A nanobody against a DUF4286 domain-containing protein

The surface covered by this nanobody combined helices with an adjoining beta strand on a DUF4286 domain-containing protein from Bacteroidales. It presented a mixture of hydrophobic, polar and charged side chains.

Target sequence: MHLINTSFHAAKPIADAIIGDVRTILMPLMTGSSLFTDIVMAEILVEVDPDCKSFTLQGKADDLNKAMEWFQHEGQEFFNGLHRRYGQNVVYFTTPMRII

Starting nanobody sequence: EVQLQASGGGLVQAGGSLRLSCAASGRTDDIFAMAWFRQAPGKEREFVTAISTITGSTSYTDSVKGRFTISRDNAKNTVYLEMNSLKPEDTAVYYCATAPGFGSLSGIPTAQVQYWGQGTQVTVSS

Co-folded model of the target and the binder:
Amino acid sequence: MHLINTSFHAAKPIADAIIGDVRTILMPLMTGSSLFTDIVMAEILVEVDPDCKSFTLQGKADDLNKAMEWFQHEGQEFFNGLHRRYGQNVVYFTTPMRII
Amino acid sequence: EVQLQASGGGLVQAGGSLRLSCAASGRTDDIFAMAWFRQAPGKEREFVTAISTITGSTSYTDSVKGRFTISRDNAKNTVYLEMNSLKPEDTAVYYCATAPGFGSLSGIPTAQVQYWGQGTQVTVSS
Repeated sequence: MHLINTSFHAAKPIADAIIGDVRTILMPLMTGSSLFTDIVMAEILVEVDPDCKSFTLQGKADDLNKAMEWFQHEGQEFFNGLHRRYGQNVVYFTTPMRII
Repeated sequence: EVQLQASGGGLVQAGGSLRLSCAASGRTDDIFAMAWFRQAPGKEREFVTAISTITGSTSYTDSVKGRFTISRDNAKNTVYLEMNSLKPEDTAVYYCATAPGFGSLSGIPTAQVQYWGQGTQVTVSS
């Protein structure tokens, strides 16, 4: 069993919009794929940069290869959309982990 | 511990081609991306390209798209960088790197790099 974590770091003026897009677009796409369970979004409470908000999106996956392929193909359109709208004002990094 | 050995650099005329290689040895089971970065004189080290060790998906910085190709030989834990249509502005030390994940569009931030190779010099003359 794996945990797929995506960290988002967004400028504060756009962060709520991105959280909304993750909730209404990306999370339903993950659910519809049937590759992920226990999908959760959480805010990172420690503020490293006072001009940014940081949050995570996590999902459990049995099949690591299919889950990562999904993020790099089917999920890619969502991330392309973020880049088109916000450029460098949002960054993200996806990390696969093993549940131990 | 992972060790990265980059090679294949050299001097080439503008418009020429060069192939870099990077071999990974040691404990490689936690490597989910391999990448090339470069550092021109007086500049910060910058992302060039990466490949996922899981899916084979690739990403490229805009200035090299269409000219550079990253590939991986799974059997040898080796990545290659095919560099075509080289320009003087491609002159840099090229570093091989590994990471535990990837950014889907912007490549790999330097803060997320696990291991760095020694680098190999690429010089493109007019």

All structures and changes in binding came from computation, and none was measured. Residues were numbered sequentially along each chain, without an antibody numbering scheme. Each mutant was made from the baseline, meaning the best design up to that point, and was compared with it.

The first mutant combined S52L in CDR2, the second of the three binding loops, with I108V in CDR3. The starting nanobody could not be placed reliably on the target, so the contacts of the old residues were unknown. Provided both mutations were present, the binder's hold was predicted to tighten. Binder L52 now rested against target Q72, while binder V108 only grazed target F93. Leucine may have offered more surface for packing than serine, but the two mutations were never separated. Both entered the baseline.

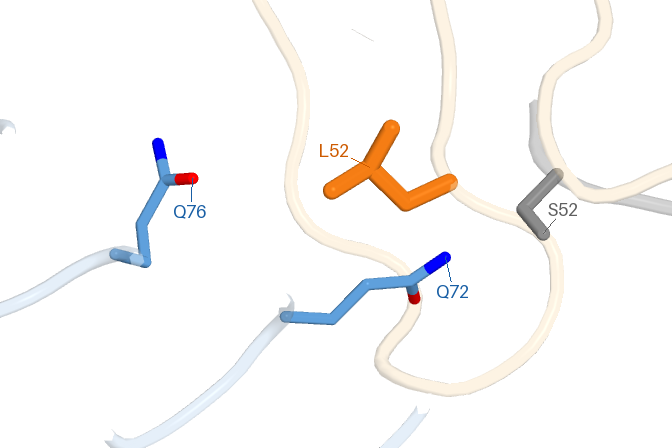
S52L is shown with target Q72 and Q76, with the old side chain in gray, the new one in orange and the target residues in blue. Here and below, any dashes link polar atoms that lie close in one sampled model; the text follows the consensus of the predictions, so the two can differ.

The next mutant carried F32L in CDR1 and F102L in CDR3. Binder F32 had packed against target L64, M68 and P96, and its backbone had hydrogen-bonded to target Q72. Binder F102 had lain against target M68, F71, Q72 and T94, with a hydrogen bond between its backbone and that of T94. With these mutations, predicted affinity fell sharply, and the baseline was kept. The binder no longer had a dependable placement. Leucine is hydrophobic but smaller than phenylalanine, so one or both sites probably needed the broad face of a ring.

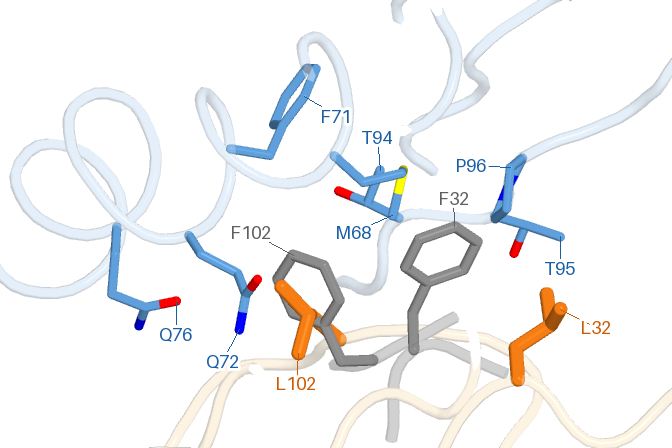
F32L and F102L are shown with target M68, F71, Q72, T94 and P96.

T55S removed a methyl group in CDR2, where the threonine had touched target Q72 and H73 and made a hydrogen bond from its backbone to Q72. In silico, the mutation raised affinity greatly, and it joined the baseline. Serine kept the same contacts, and in CDR3 binder S106 gained a hydrogen bond to target Q76. Losing the branch may have let the loops settle better against the helical surface, although the local contacts did not explain so large a gain.

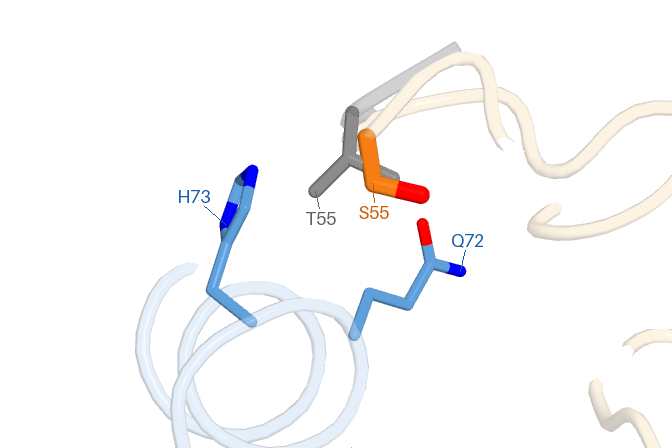
T55S is shown with target Q72 and H73.

I54N and S104N placed an asparagine in each of CDR2 and CDR3. Binder I54 had packed against target M68, E69 and Q72, with its backbone bonded to Q72. Binder S104 had touched target V91 and Y92, hydrogen-bonding to the Y92 backbone through both its own backbone and its hydroxyl. The pair was expected to weaken binding greatly and was dropped. Binder N54 gained a hydrogen bond to target Q72 but lost contact with M68. Binder N104 kept the strand contacts and added a bond to the backbone of target V90, while binder S106 lost its bond to target Q76. The new polar contacts perhaps failed to repay the loss of hydrophobic packing and the cost of stripping water from two amides.

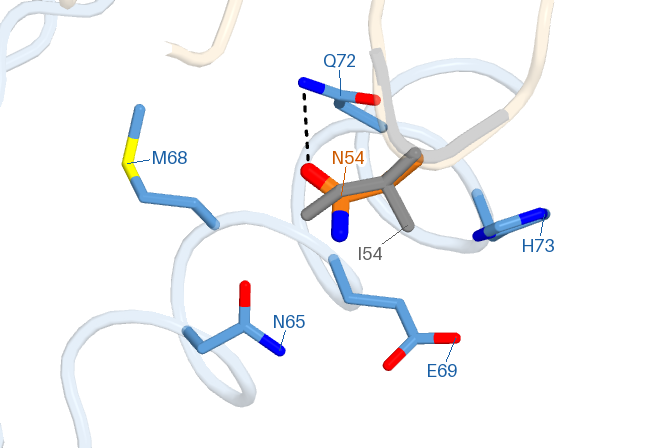
I54N is shown with target N65, M68, E69, Q72 and H73.

Another mutant paired S57P in CDR2 with S104R. Binder S57 had only brushed target Q76, whereas binder S104 had held the target strand at V91 and Y92. If both mutations were made, predicted binding was far poorer, so neither was kept. No trustworthy arrangement of the complex emerged. Proline could have distorted CDR2, or arginine could have been too large for its place beside the strand.

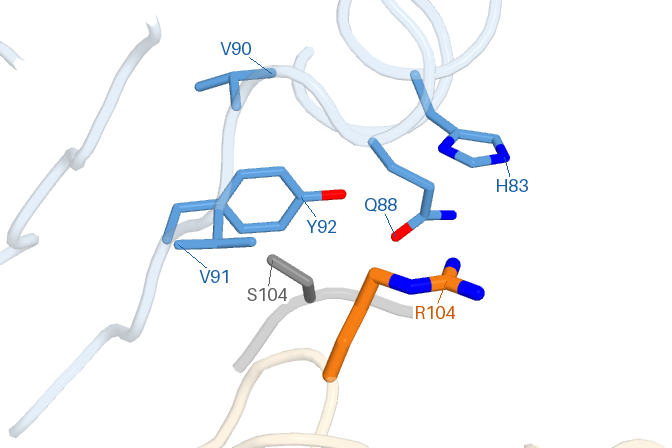
S104R is shown with target H83, Q88, V90, V91 and Y92.

S55Q and Q112F enlarged two binder residues. S55 had contacted target Q72 and H73, and Q112, in CDR3, had leaned on target F93. In this mutant, the modelled association was much weaker than in the baseline, which stayed unchanged. Both new residues kept the old partners, but binder F32 lost a contact it had made with target N65, and binder S106 lost its bond to target Q76. The added bulk may have shifted the loops, though neither mutation could be blamed alone.

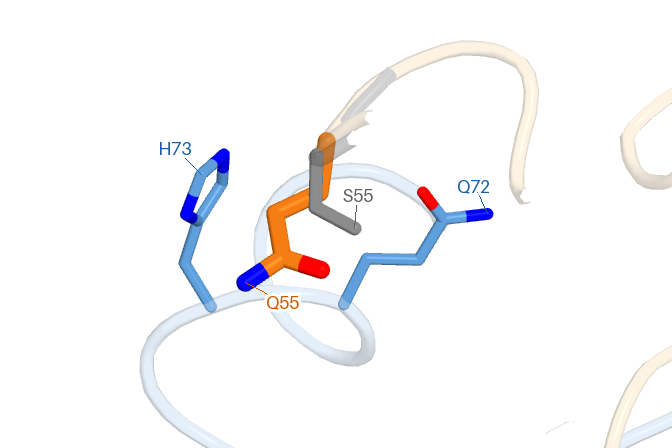
S55Q is shown with target Q72 and H73.

S57Q lengthened the CDR2 serine that had lain just within reach of target Q76. With this mutation present, the binder's hold was predicted to loosen greatly, and serine was retained. The glutamine packed against target Q76 and hydrogen-bonded to the backbone of Q72. However, binder S106 lost its bond to that same Q76, and binder F32 parted from target N65. The longer side chain may have competed for a partner that CDR3 was already using.

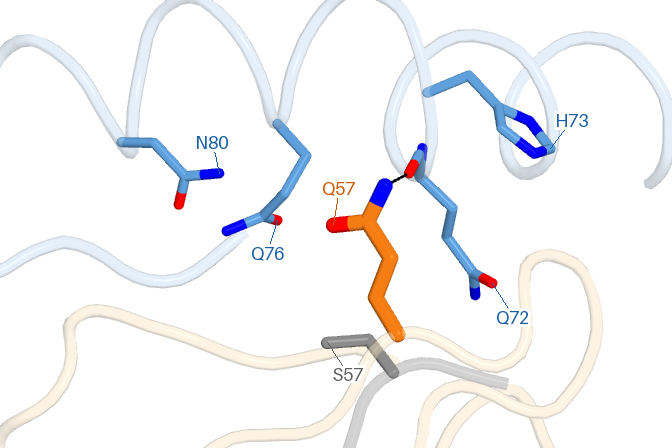
S57Q is shown with target Q72, H73, Q76 and N80.

S104G and L105T altered neighbours in CDR3. The serine had bonded to the backbone of target Y92, and the leucine had packed against target H83. When the binder was modified in this way, its computed affinity fell, and the baseline stood. Binder G104 made only faint contact with target Q76 and Y92, and its strand hydrogen bonds were gone. Binder T105 still touched target H83 and added a hydrogen bond to it. Elsewhere, binder L52 reached target Q76, but binder F32 and S106 lost their links to target N65 and Q76, respectively. Release of the strand was a plausible cause.

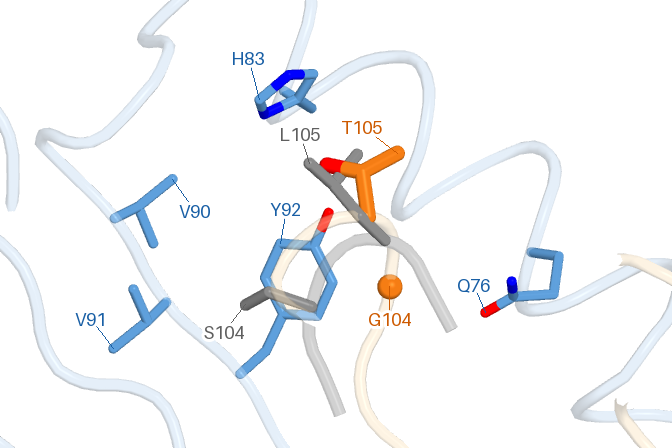
S104G and L105T are shown with target Q76, H83, V90, V91 and Y92.

D30Y put an aromatic ring in CDR1, replacing an aspartate that had made no lasting contact with the target. In silico, it lowered affinity steeply and was not carried forward. The tyrosine packed against target L64 and hydrogen-bonded to target R98. Meanwhile, binder F32, P100 and S106 lost their respective contacts with target N65, P96 and Q76. Making room for the ring may have disturbed the fit across the interface.

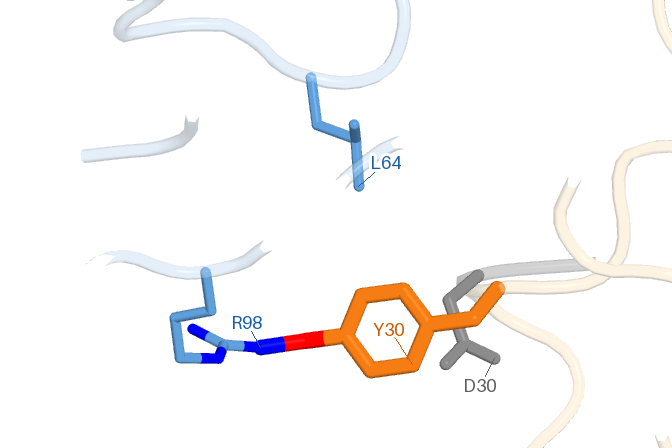
D30Y is shown with target L64 and R98.

S104G was then made alone, removing the binder side chain that had touched target V91 and bonded to the Y92 backbone. It was expected to weaken binding, and serine stayed. Glycine merely skimmed target Q76, and binder F32 and S106 again lost their links to target N65 and Q76. Even the backbone hydrogen bond to target Y92, which glycine could in principle make, disappeared. This suggested that serine held the loop in shape, and that S104G could account for the earlier decline without L105T.

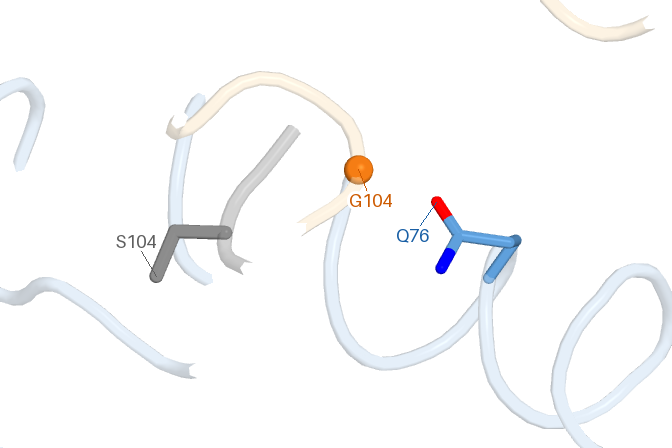
S104G is shown with target Q76, with the old binder laid onto the new pose.

T110R introduced a positive charge in CDR3, at a threonine with no persistent target partner. If this mutation was made, predicted binding was better, and the mutant became the baseline. Arginine found no steady partner on the target either, but binder D30 in CDR1 gained a salt bridge with target R98. The benefit was presumably indirect, through loop shape or overall charge, and the contacts did not reveal how it arose.

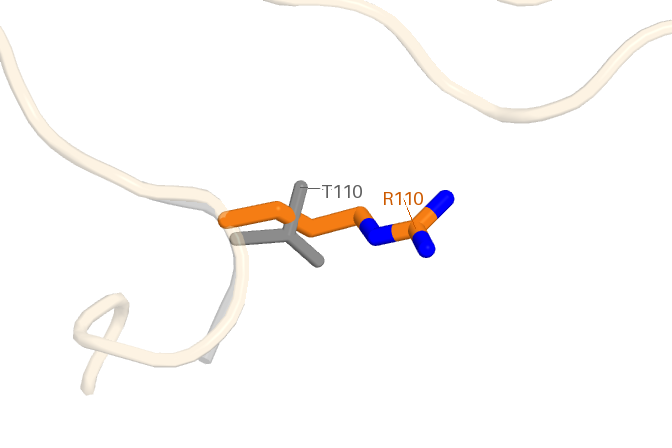
T110R is shown with no target residue close enough to be drawn.

L52T and Q112Y changed binder residues that had packed against target Q72 and F93, respectively. In this mutant, the computed interaction was far weaker than in the baseline, so both were discarded. Each new residue kept the old partner, but binder S106 lost its hydrogen bond to target Q76. An aromatic residue at binder position 112 had now accompanied a large decline twice. That hinted at a poor fit beside target F93, although another mutation was present each time.

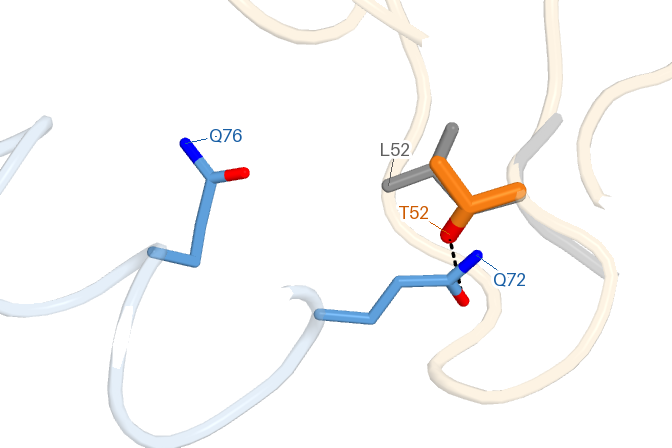
L52T is shown with target Q72 and Q76.

P100A replaced a CDR3 proline that had rested on target P96. With alanine present, the binder's hold was predicted to stay about the same, and the baseline kept proline. Alanine still touched target P96, although binder F32 no longer did. A small nonpolar side chain seemed sufficient here, even without the rigidity of the proline ring.

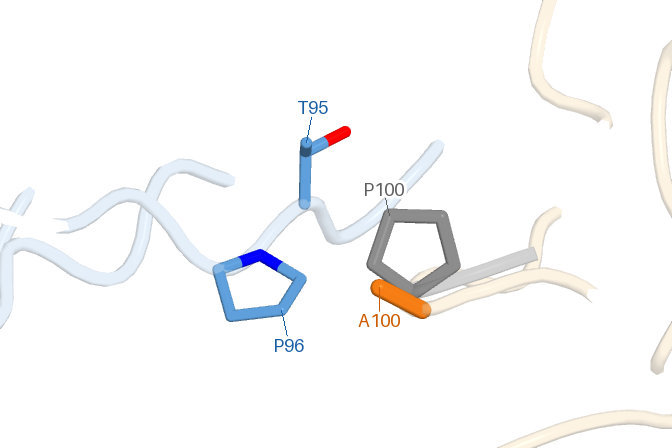
P100A is shown with target T95 and P96.

D30Y was made again, now on the baseline containing T110R, in which the aspartate formed a salt bridge with target R98. With this change, predicted affinity dropped sharply, and aspartate remained. Tyrosine packed against target L64 and R98 and hydrogen-bonded to R98. Losing the charge pair may have contributed, but tyrosine had also fared badly before that pair existed. A poor fit of the bulky ring was an explanation consistent with both results.

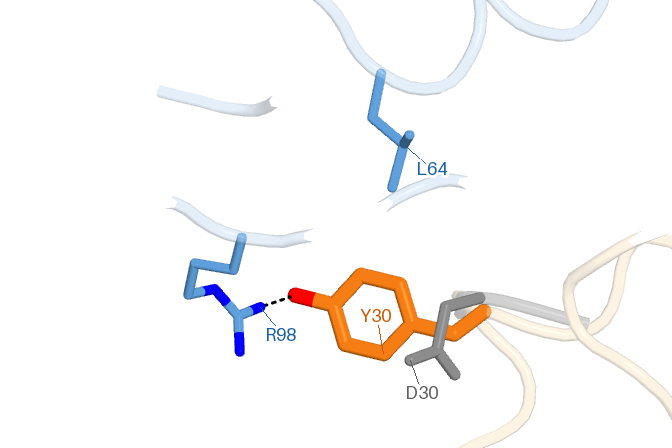
D30Y is shown in the T110R background with target L64 and R98.

F102Q put a polar amide in place of the CDR3 ring that had contacted target M68, F71, Q72, Q76 and T94, at a position whose backbone bonded to that of T94. In silico, the mutation lowered affinity greatly and was rejected. The binder adopted a different pose, in which the glutamine made only glancing contact with target F93 and T95. This single change supported the idea that the phenylalanine anchored the binder between helix and strand.

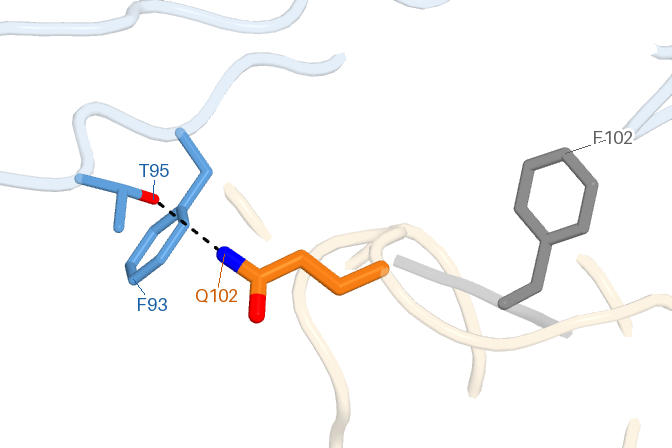
F102Q is shown with target F93 and T95, with the old binder laid onto the new pose.

D30Y and S104G were also combined, replacing the binder residues that had paired with target R98 and bonded to the backbone of target Y92. Together they were expected to weaken binding greatly, and the baseline was kept. Tyrosine had no stable target contact, glycine only grazed target Q76 and Y92, and binder S106 lost its bond to target Q76. The binder appeared to have given up both attachments with little in return.

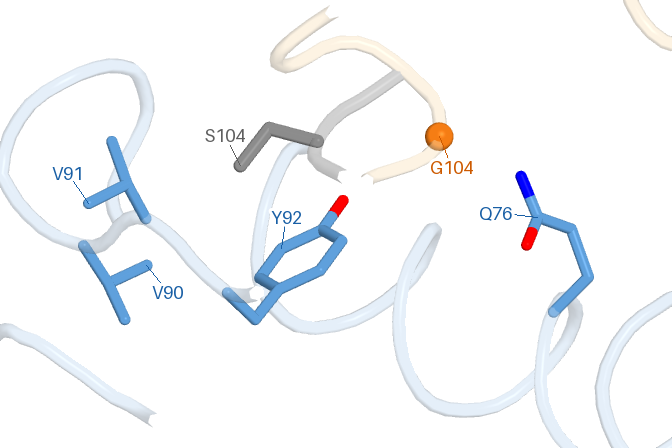
S104G is shown with target Q76, V90, V91 and Y92.

The best design overall carried S52L, T55S, I108V and T110R. It was predicted to bind far better than the starting nanobody, although its modelled interface was only moderately confident.

Final nanobody sequence: EVQLQASGGGLVQAGGSLRLSCAASGRTDDIFAMAWFRQAPGKEREFVTAILTISGSTSYTDSVKGRFTISRDNAKNTVYLEMNSLKPEDTAVYYCATAPGFGSLSGVPRAQVQYWGQGTQVTVSS

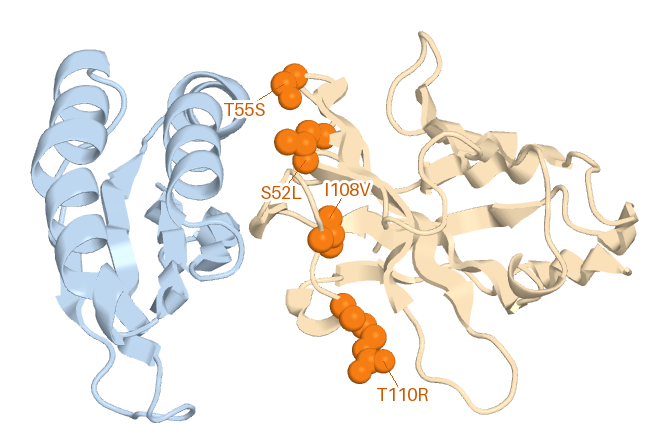
The whole final complex is shown with the target in pale blue, the binder in pale orange and the side chains that differ from the start as orange spheres.

Against this target, the predictions favored a hydrophobic centre built from binder F32, I54 and F102, covering target L64, M68, F71 and P96. The evidence for an aromatic ring was clearest at binder position 102. Beside target Q72 and H73, they favored a small serine at binder position 55 and, less certainly, leucine at 52. Along the target strand, they favored backbone hydrogen bonds from binder F102 and S104 to T94 and Y92, with serine preferred at 104. Binder L105 covered target H83, binder P109 and Q112 covered target F93, and either proline or alanine served at binder position 100.

The favored polar links ran from binder S106 to target Q76 and from binder D30 to target R98, the latter appearing with arginine at binder position 110. The predictions argued against tyrosine at binder position 30, glutamine at 57 or 102, and glycine at 104, and more tentatively against aromatic residues at 112. Above all, they favored preserving the existing network, since mutants that gained a local contact while losing the bond from binder S106 to target Q76 were consistently predicted to bind less well.